# Designing a minibinder for an F420-dependent oxidoreductase

The target is a PPOX class F420-dependent oxidoreductase from Acidimicrobiales. Its site combines strands, helices and loops, offering backbone hydrogen bonds, nonpolar surfaces and charges of both signs.

Target sequence: MATIPSPAQTLLGSDAVAHVWTTNPDGSPQVSVVWVIAQEDEIVFGCDGDSVKARNLATDPSILLSIEDTERNERGFQRHLVIRGKARIEPGPDPELMDKLAVKYTGLKRHPLAMRDSPSALIVRVTIDRISGVGPWIDESD

Starting 64-residue minibinder: MTYRERVEEIKEIIIEAGELVEERNPDDEYISRAEVKEAIRELGYESLDFKLDPGGFEILEDRQ

Predicted starting complex, target first:
Amino acid sequence: MATIPSPAQTLLGSDAVAHVWTTNPDGSPQVSVVWVIAQEDEIVFGCDGDSVKARNLATDPSILLSIEDTERNERGFQRHLVIRGKARIEPGPDPELMDKLAVKYTGLKRHPLAMRDSPSALIVRVTIDRISGVGPWIDESD
Amino acid sequence: MTYRERVEEIKEIIIEAGELVEERNPDDEYISRAEVKEAIRELGYESLDFKLDPGGFEILEDRQ
């Protein structure tokens, strides 16, 4: 289990969206955009219990998150954070978590995608196995 | 339009729709996806190449 370095905490605390990649039953990738928050060295996001990503993670908890930064490094390469980990699915909704995400990404008091009229909301927590990409969250001197 | 521009555009659409729903129902504890979808339609976005999800959205590859 890896901890989140301070520069990665900064990016995860911004309104940058994350692309989440899960594995379909046939082995092909499934991608969607999620709003994320870092909590105690875990990455957390919500999803619909009926979503493709929820079903995929129930059978294969391997998950990859990619977050693009707006800055480039000294050589002009786009900074981006890549997180590889394992997902745990927990029951939702979690109103306090949803409100934090809403303020961070939209400035709204209530999350515009909350699950009031869906079968169930789920919370996905990601334990980090590896951090990579281009940026200050890795050792760029190498 | 680039992919990154499309992602940002979808984010702004969701925010705009959420603001409209929140103005209509300021005392509601939650905003429902059904209300947001209706607001998106009312704002003039007739055809959607994305699917809403509680954590974000999914861009649809073979939109017609």
């Amino acid at each position: 289990m890896a901890t989140i370095p301070s520069p990665a905490q900064t990016l995860l605390g911004s309104d940058a969206v994350a692309h989440v990649w899960t594995t379909n039953p046939d082995g092909s990738p499934q991608v969607s955009v999620v709003w994320v928050i870092a909590q105690e060295d875990e990455i957390v996001f919500g999803c619909d219990g009926d979503s493709v990503k929820a079903r995929n993670l129930a059978t294969d908890p391997s998950i990859l998150l990619s977050i693009e930064d707006t800055e480039r490094n000294e050589r002009g390469f786009q900074r981006h954070l890549v997180i590889r980990g394992k997902a745990r699915i927990e029951p939702g909704p979690d109103p306090e978590l949803m409100d934090k995400l809403a303020v961070k990404y939209t400035g709204l008091k209530r999350h515009p995608l909350a699950m009031r009229d869906s079968p169930s909301a789920l919370i996905v927590r990601v334990t980090i196995d590896r951090i990579s990409g281009v940026g200050p969250w890795i050792d760029e001197s190498d | 339009m680039t992919y990154r521009e499309r992602v940002e555009e979808i984010k702004e659409i969701i925010i705009e729709a959420g603001e409209l729903v929140e103005e209509r129902n300021p005392d509601d504890e939650y905003i429902s996806r059904a209300e947001v979808k209706e607001a998106i339609r009312e704002l003039g976005y007739e055809s959607l190449d994305f699917k809403l999800d509680p954590g974000g959205f999914e861009i649809l590859e073979d939109r017609q």

Every structure and binding outcome described here is computed, and none is measured. Each candidate makes several edits to the baseline, the best design so far. Target residues are labelled as such; all others belong to the binder.

## The first helix and the paired strands

Q: Y3 hydrogen-bonds to target H19, K11 forms a salt bridge with target D15, and F57 lies against target V33, their backbones paired. What happens to binding with Y3M+K11H+F57V?

A: It probably deteriorates. No reliable bound structure emerges, so new contacts are unknown. Removing a hydroxyl, a dependable positive charge and aromatic surface could all contribute.

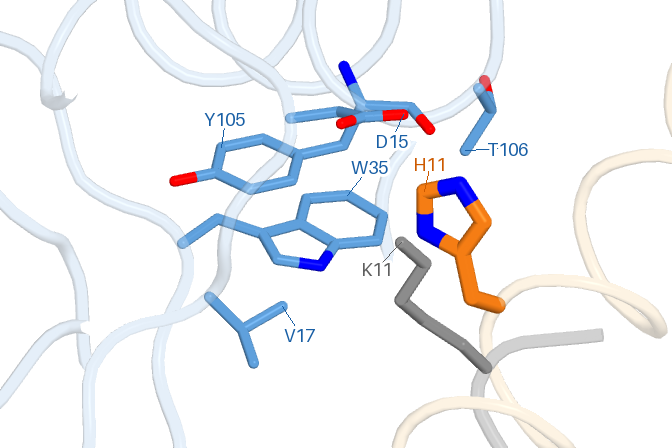
K11H near target D15, V17 and W35, with the old side chain gray, the new one orange and target residues blue. The close-ups each come from a single predicted structure, whose polar contacts are dashed; the text follows the consensus of the predictions, so the two can differ.

Q: I31 touches target R110 and P112, while P54 rests on target C47, D48 and M115. What is your verdict on I31P+P54F: tighter, looser or the same?

A: Much tighter, by prediction, and this becomes the baseline. F54 reaches a pocket that includes target P93, M98, A114 and A121. P31 gains a backbone hydrogen bond to target R116, and neighboring Y30 bonds to target P95 and D99. Filling the pocket and stiffening the loop plausibly both help.

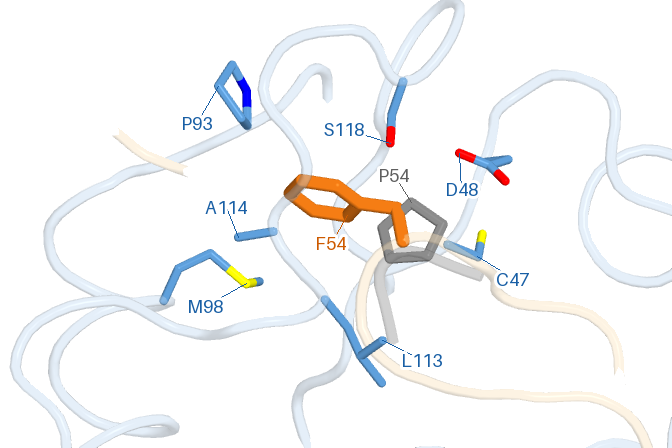
P54F among target C47, D48, P93, M98 and A114.

Q: D53 contacts target D48 and forms a salt bridge with target K53; F57 covers target V33. Suppose you need a binder at least as good as the baseline. Does D53W+F57Q clear that bar?

A: No, it is predicted to fall far short, with no convincing placement on the target. Losing a charge pair while making a nonpolar contact polar is a likely cause.

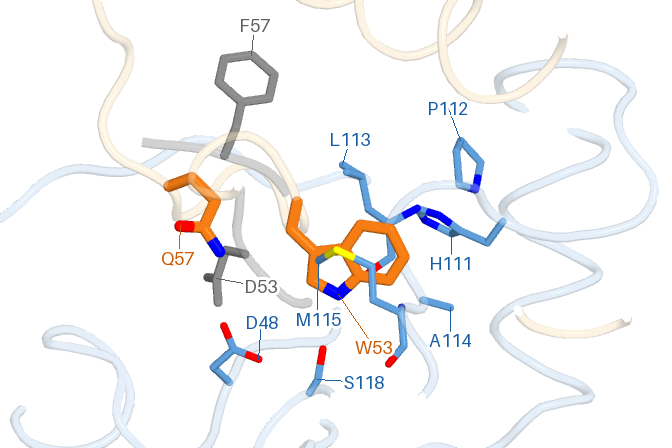
D53W+F57Q laid onto the baseline's pose, near target D48, L113 and M115.

Q: E19 leans on target L108, and F57 on target V33. In which direction does E19S+F57I shift affinity?

A: Downward; affinity likely drops steeply, and the binding arrangement becomes uncertain. Serine offers less carbon surface, and branched isoleucine may substitute poorly for a flat ring.

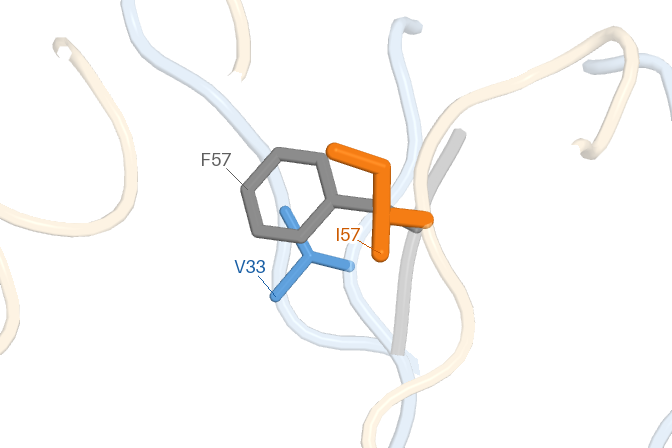
F57I beside target V33.

Q: Y3 hydrogen-bonds to target H19, S32 grazes target M115 through D117, and G56 skims target V33, V34 and L113. Is the binder improved by Y3L+S32Q+G56K?

A: It appears not; predicted binding is far worse, and the complex is unresolved. Leucine cannot supply tyrosine's hydrogen bond, and lysine may crowd the strand pairing.

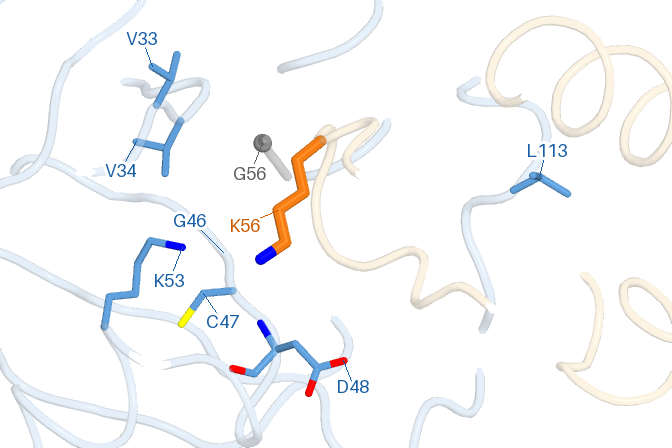
G56K near target V33, V34, K53 and L113.

## The pocket and its flanks

Q: S32 brushes target M115 through D117, and F54 fills the pocket by target M98. If we make S32T+F54P, do we lose affinity?

A: Yes, computed affinity falls. T32 settles against target R116 and D117, but P54 retains only target C47 and D48. The vacated pocket probably outweighs the added loop contact.

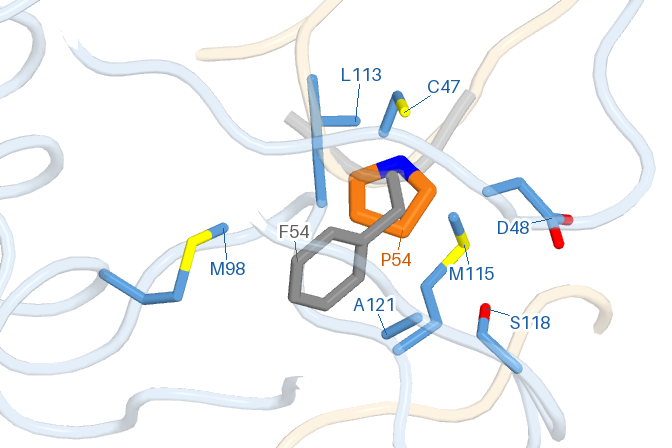
F54P among target C47, D48, M98 and A121.

Q: R4 pairs with target E68, E22 touches target L108 and the backbone of target K109, and F57 meets target V33. What happens to binding with R4S+E22R+F57H?

A: It probably deteriorates sharply, and no trustworthy complex is obtained. A lost salt bridge, a positive charge near target K109 and a smaller, more polar ring are all possible causes.

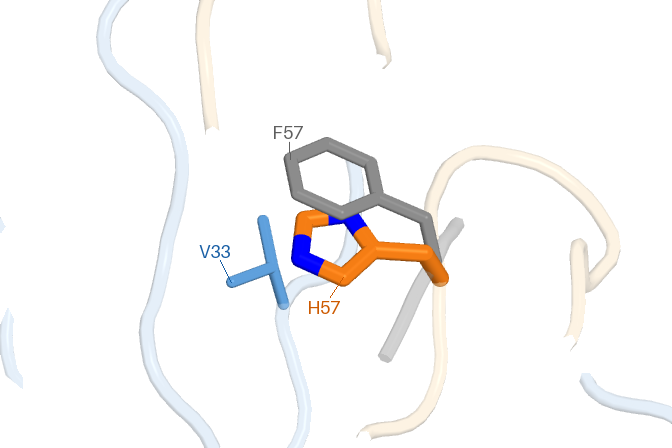
F57H next to target V33.

Q: I15 rests on target T106, and R33 forms a salt bridge with target D48. Is binding with I15P+R33E tighter, looser or the same?

A: Far looser, by prediction, with the binder's position left unclear. Proline tends to disrupt a helix, and glutamate at 33 would face the negative charge of target D48.

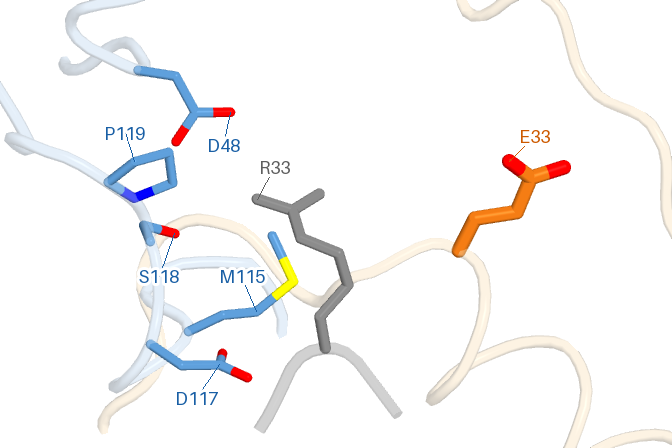
R33E overlaid on the baseline's pose, near target D48, M115 and D117.

Q: R4 pairs with target E68, G18 lightly touches target L108 and P112, and F57 covers target V33. Does R4K+G18M+F57Y at least match the baseline?

A: No, its predicted binding falls short. Y57 preserves the contacts with target V33, but K4 hardly reaches target E68. M18 presses against target L108 and P112, while E19 and E22 lose their hold on target L108. Methionine may be displacing useful neighbors, so a new contact need not be a net gain.

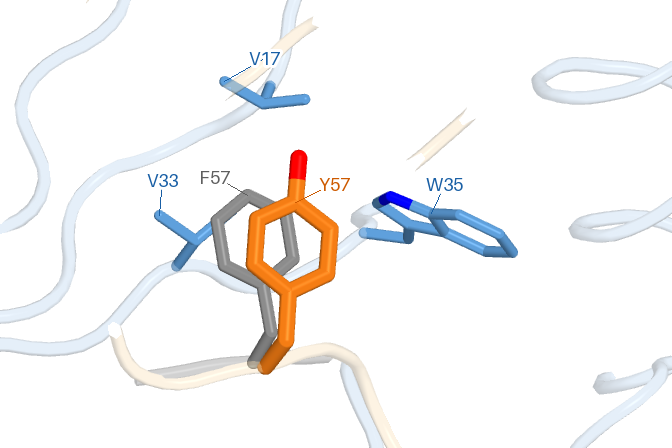
F57Y with target V17, V33 and W35.

Q: R4 pairs with target E68, I14 nestles against target W35, P112 and L113, and F54 occupies the pocket. Which way does R4H+I14F+F54M move affinity?

A: Downward, probably a long way, and there is no dependable structure to inspect. Histidine may forfeit the salt bridge, phenylalanine may overfill position 14, and flexible methionine may fit the pocket less well.

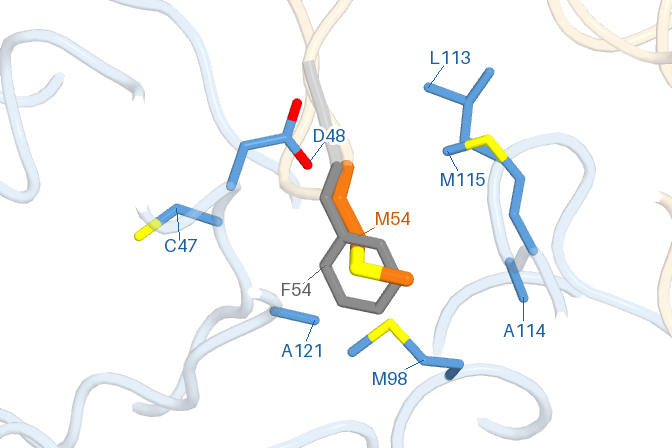
F54M among target C47, M98, A114 and A121.

## Backbone bonds and salt bridges

Q: E22 bonds to the backbone of target K109, whose side chain pairs with D28. G55 makes backbone hydrogen bonds with target W35 and L113. Does E22L+D28P+G55Y improve the binder?

A: It appears not; modelled binding worsens greatly, without a credible docked arrangement. Both acidic groups disappear, and tyrosine probably lacks room where glycine lets the backbones approach.

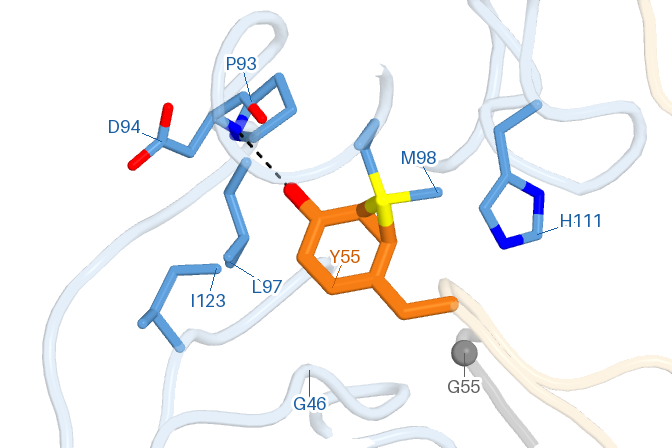
G55Y near target G46, P93, M98 and H111.

Q: E29 grazes target R110 and R116, D53 pairs with target K53, and F57 lies on target V33. Does E29R+D53E+F57V cost affinity?

A: Yes, expected affinity falls heavily, and new contacts cannot be assigned. Arginine approaches positive target residues, the longer acid may misplace its charge, and valine removes the ring. Any of these could be responsible.

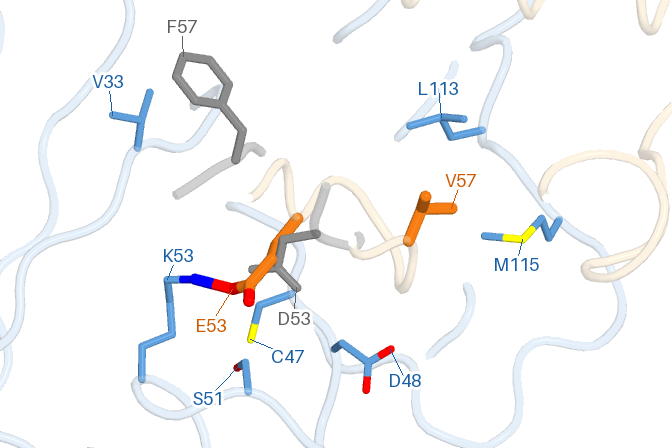
D53E+F57V with target V33, D48 and K53.

Q: K11 pairs with target D15 and lies along target V17 and W35; E19 touches target L108. What becomes of binding with K11N+E19P?

A: It probably deteriorates severely, leaving no well-defined complex. Asparagine lacks lysine's reach and charge, and proline may distort the first helix.

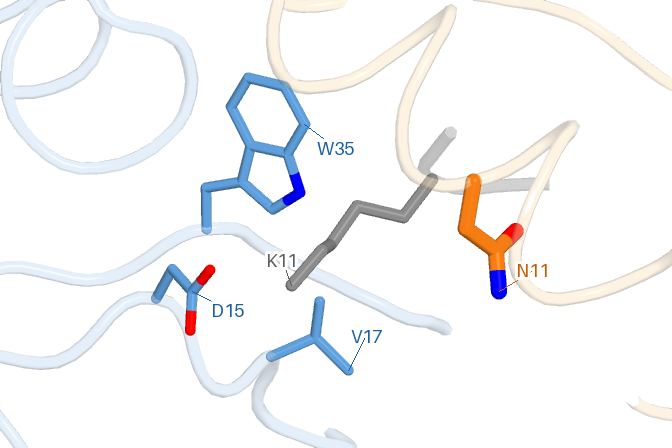
K11N superimposed on the baseline's pose, beside target D15, V17 and W35.

## The loop facing target R116

Q: P31 touches target P112 and bonds to the backbone of target R116, S32 skims the same target loop, and F54 fills the pocket. Your verdict on P31I+S32T+F54P: tighter, looser or the same?

A: Much looser, as modelled. I31 contacts target R110 through P112 but loses the backbone bond, T32 touches target D117, and P54 vacates most of the pocket. This candidate differs from S32T+F54P only by P31I and falls further, suggesting that P31 helps in its own right, perhaps by shaping the loop.

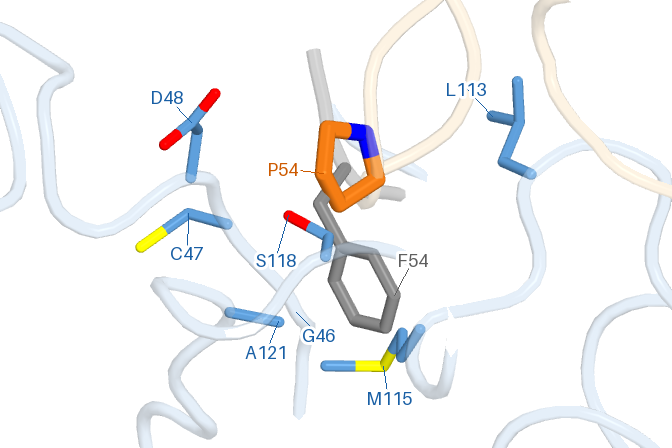
F54P with target G46, C47, D48 and A121.

Q: V21 has no lasting target contact, and S32 only brushes target M115 through D117. Is V21I+S32R at least as good as the baseline?

A: Yes, it is predicted to surpass it, and both edits carry forward. I21 still lacks a stable contact, while R32 lies against target R116 and D117 despite the neighboring positive charges. E29 gains a salt bridge to target R116, Y30 reaches target M98, and V7 meets target H19. A better seated loop may explain the gain, though neither edit is tested alone.

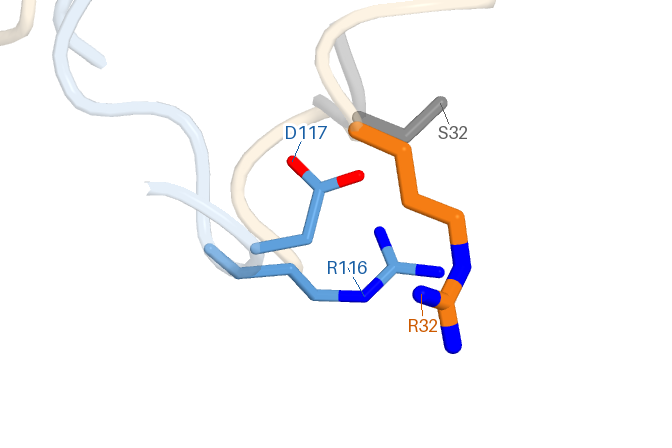
S32R beside target R116 and D117.

Q: E29 now pairs with target R116, while K37 and Y45 make no persistent target contact. In which direction does E29P+K37Y+Y45K shift affinity?

A: Downward; affinity likely drops. P29 only grazes target R116, neither Y37 nor K45 engages the target, and Y30 loses target M98. The missing salt bridge and an altered loop shape are plausible reasons.

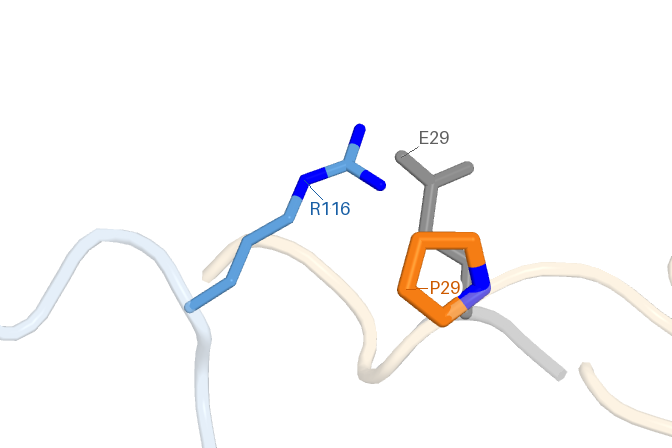
E29P beside target R116.

## The strands and the helix beside target L108

Q: E22 touches target L108 and K109, and F54 reaches target P93 and M98 in the pocket. Is the binder improved by E22Q+F54I?

A: It appears not; predicted binding stays about level, and the baseline stands. Q22 makes only glancing contact, while I54 sits against target C47, L113, A114 and A121. Isoleucine seems a workable pocket filler, though the contacts do not explain why the losses cost so little.

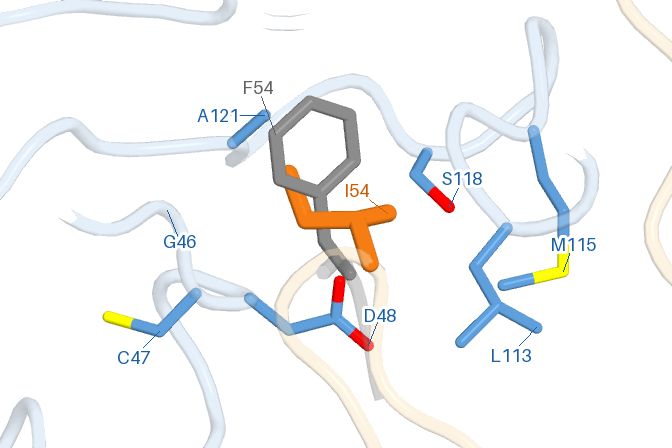
F54I among target C47, D48, L113 and A121.

Q: E8 has no regular target partner, E19 leans on target L108, and F57 covers target V33. If we make E8K+E19K+F57W, do we lose affinity?

A: No, we are predicted to gain it, and this becomes the baseline. K8 has no stable contact, and K19 keeps touching target L108. W57 preserves the backbone pairing and spreads across target V33 and W35. The broader ring is a plausible contributor, but the charge reversals may matter too.

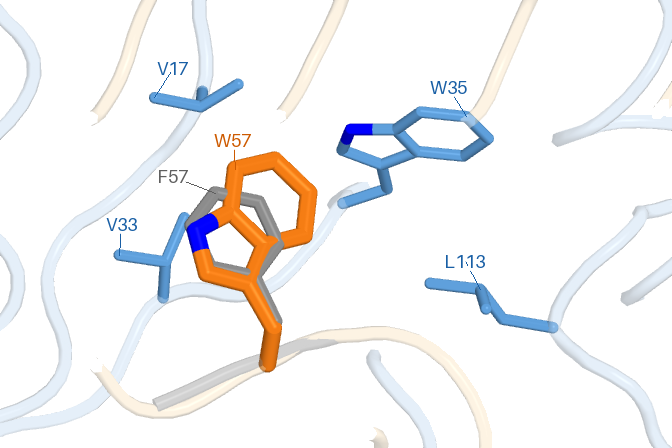
F57W with target V17, V33, W35 and L113.

## The whole interface

The best design overall carries E8K+E19K+V21I+I31P+S32R+P54F+F57W. It is predicted to bind far better than the start, with a confidently modelled interface.

Final sequence: MTYRERVKEIKEIIIEAGKLIEERNPDDEYPRRAEVKEAIRELGYESLDFKLDFGGWEILEDRQ

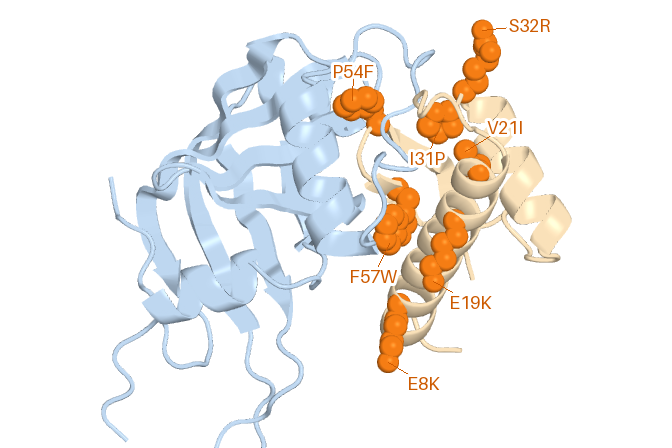
The final complex, with the target pale blue, the binder pale orange and side chains that differ from the start as orange spheres.

The predictions favor a substantial nonpolar side chain at binder position 54, in the pocket by target M98 and A121. Phenylalanine serves well and isoleucine appears tolerated, whereas candidates with proline or methionine fare worse. Position 57 seems to want a large, mostly nonpolar ring, tryptophan or phenylalanine, over target V33. Between them, the favored designs keep G55 and G56, where the backbones come close.

In the loop, the predictions favor P31, accompanied by Y30, R32 and an acidic residue at 29 facing target R116. They retain I14 against target W35, P112 and L113, and Y3 against target H19. They also keep complementary charges: R4, K11 and R33 facing target E68, D15 and D48, and D28 and D53 facing target K109 and K53, respectively.

Because the edits come in groups, most single-position preferences remain inferences. With that caution, the predictions argue against proline in the first helix, bulky replacements for G55 or G56, small or polar residues at 57, and removing or reversing the charges in these salt bridges.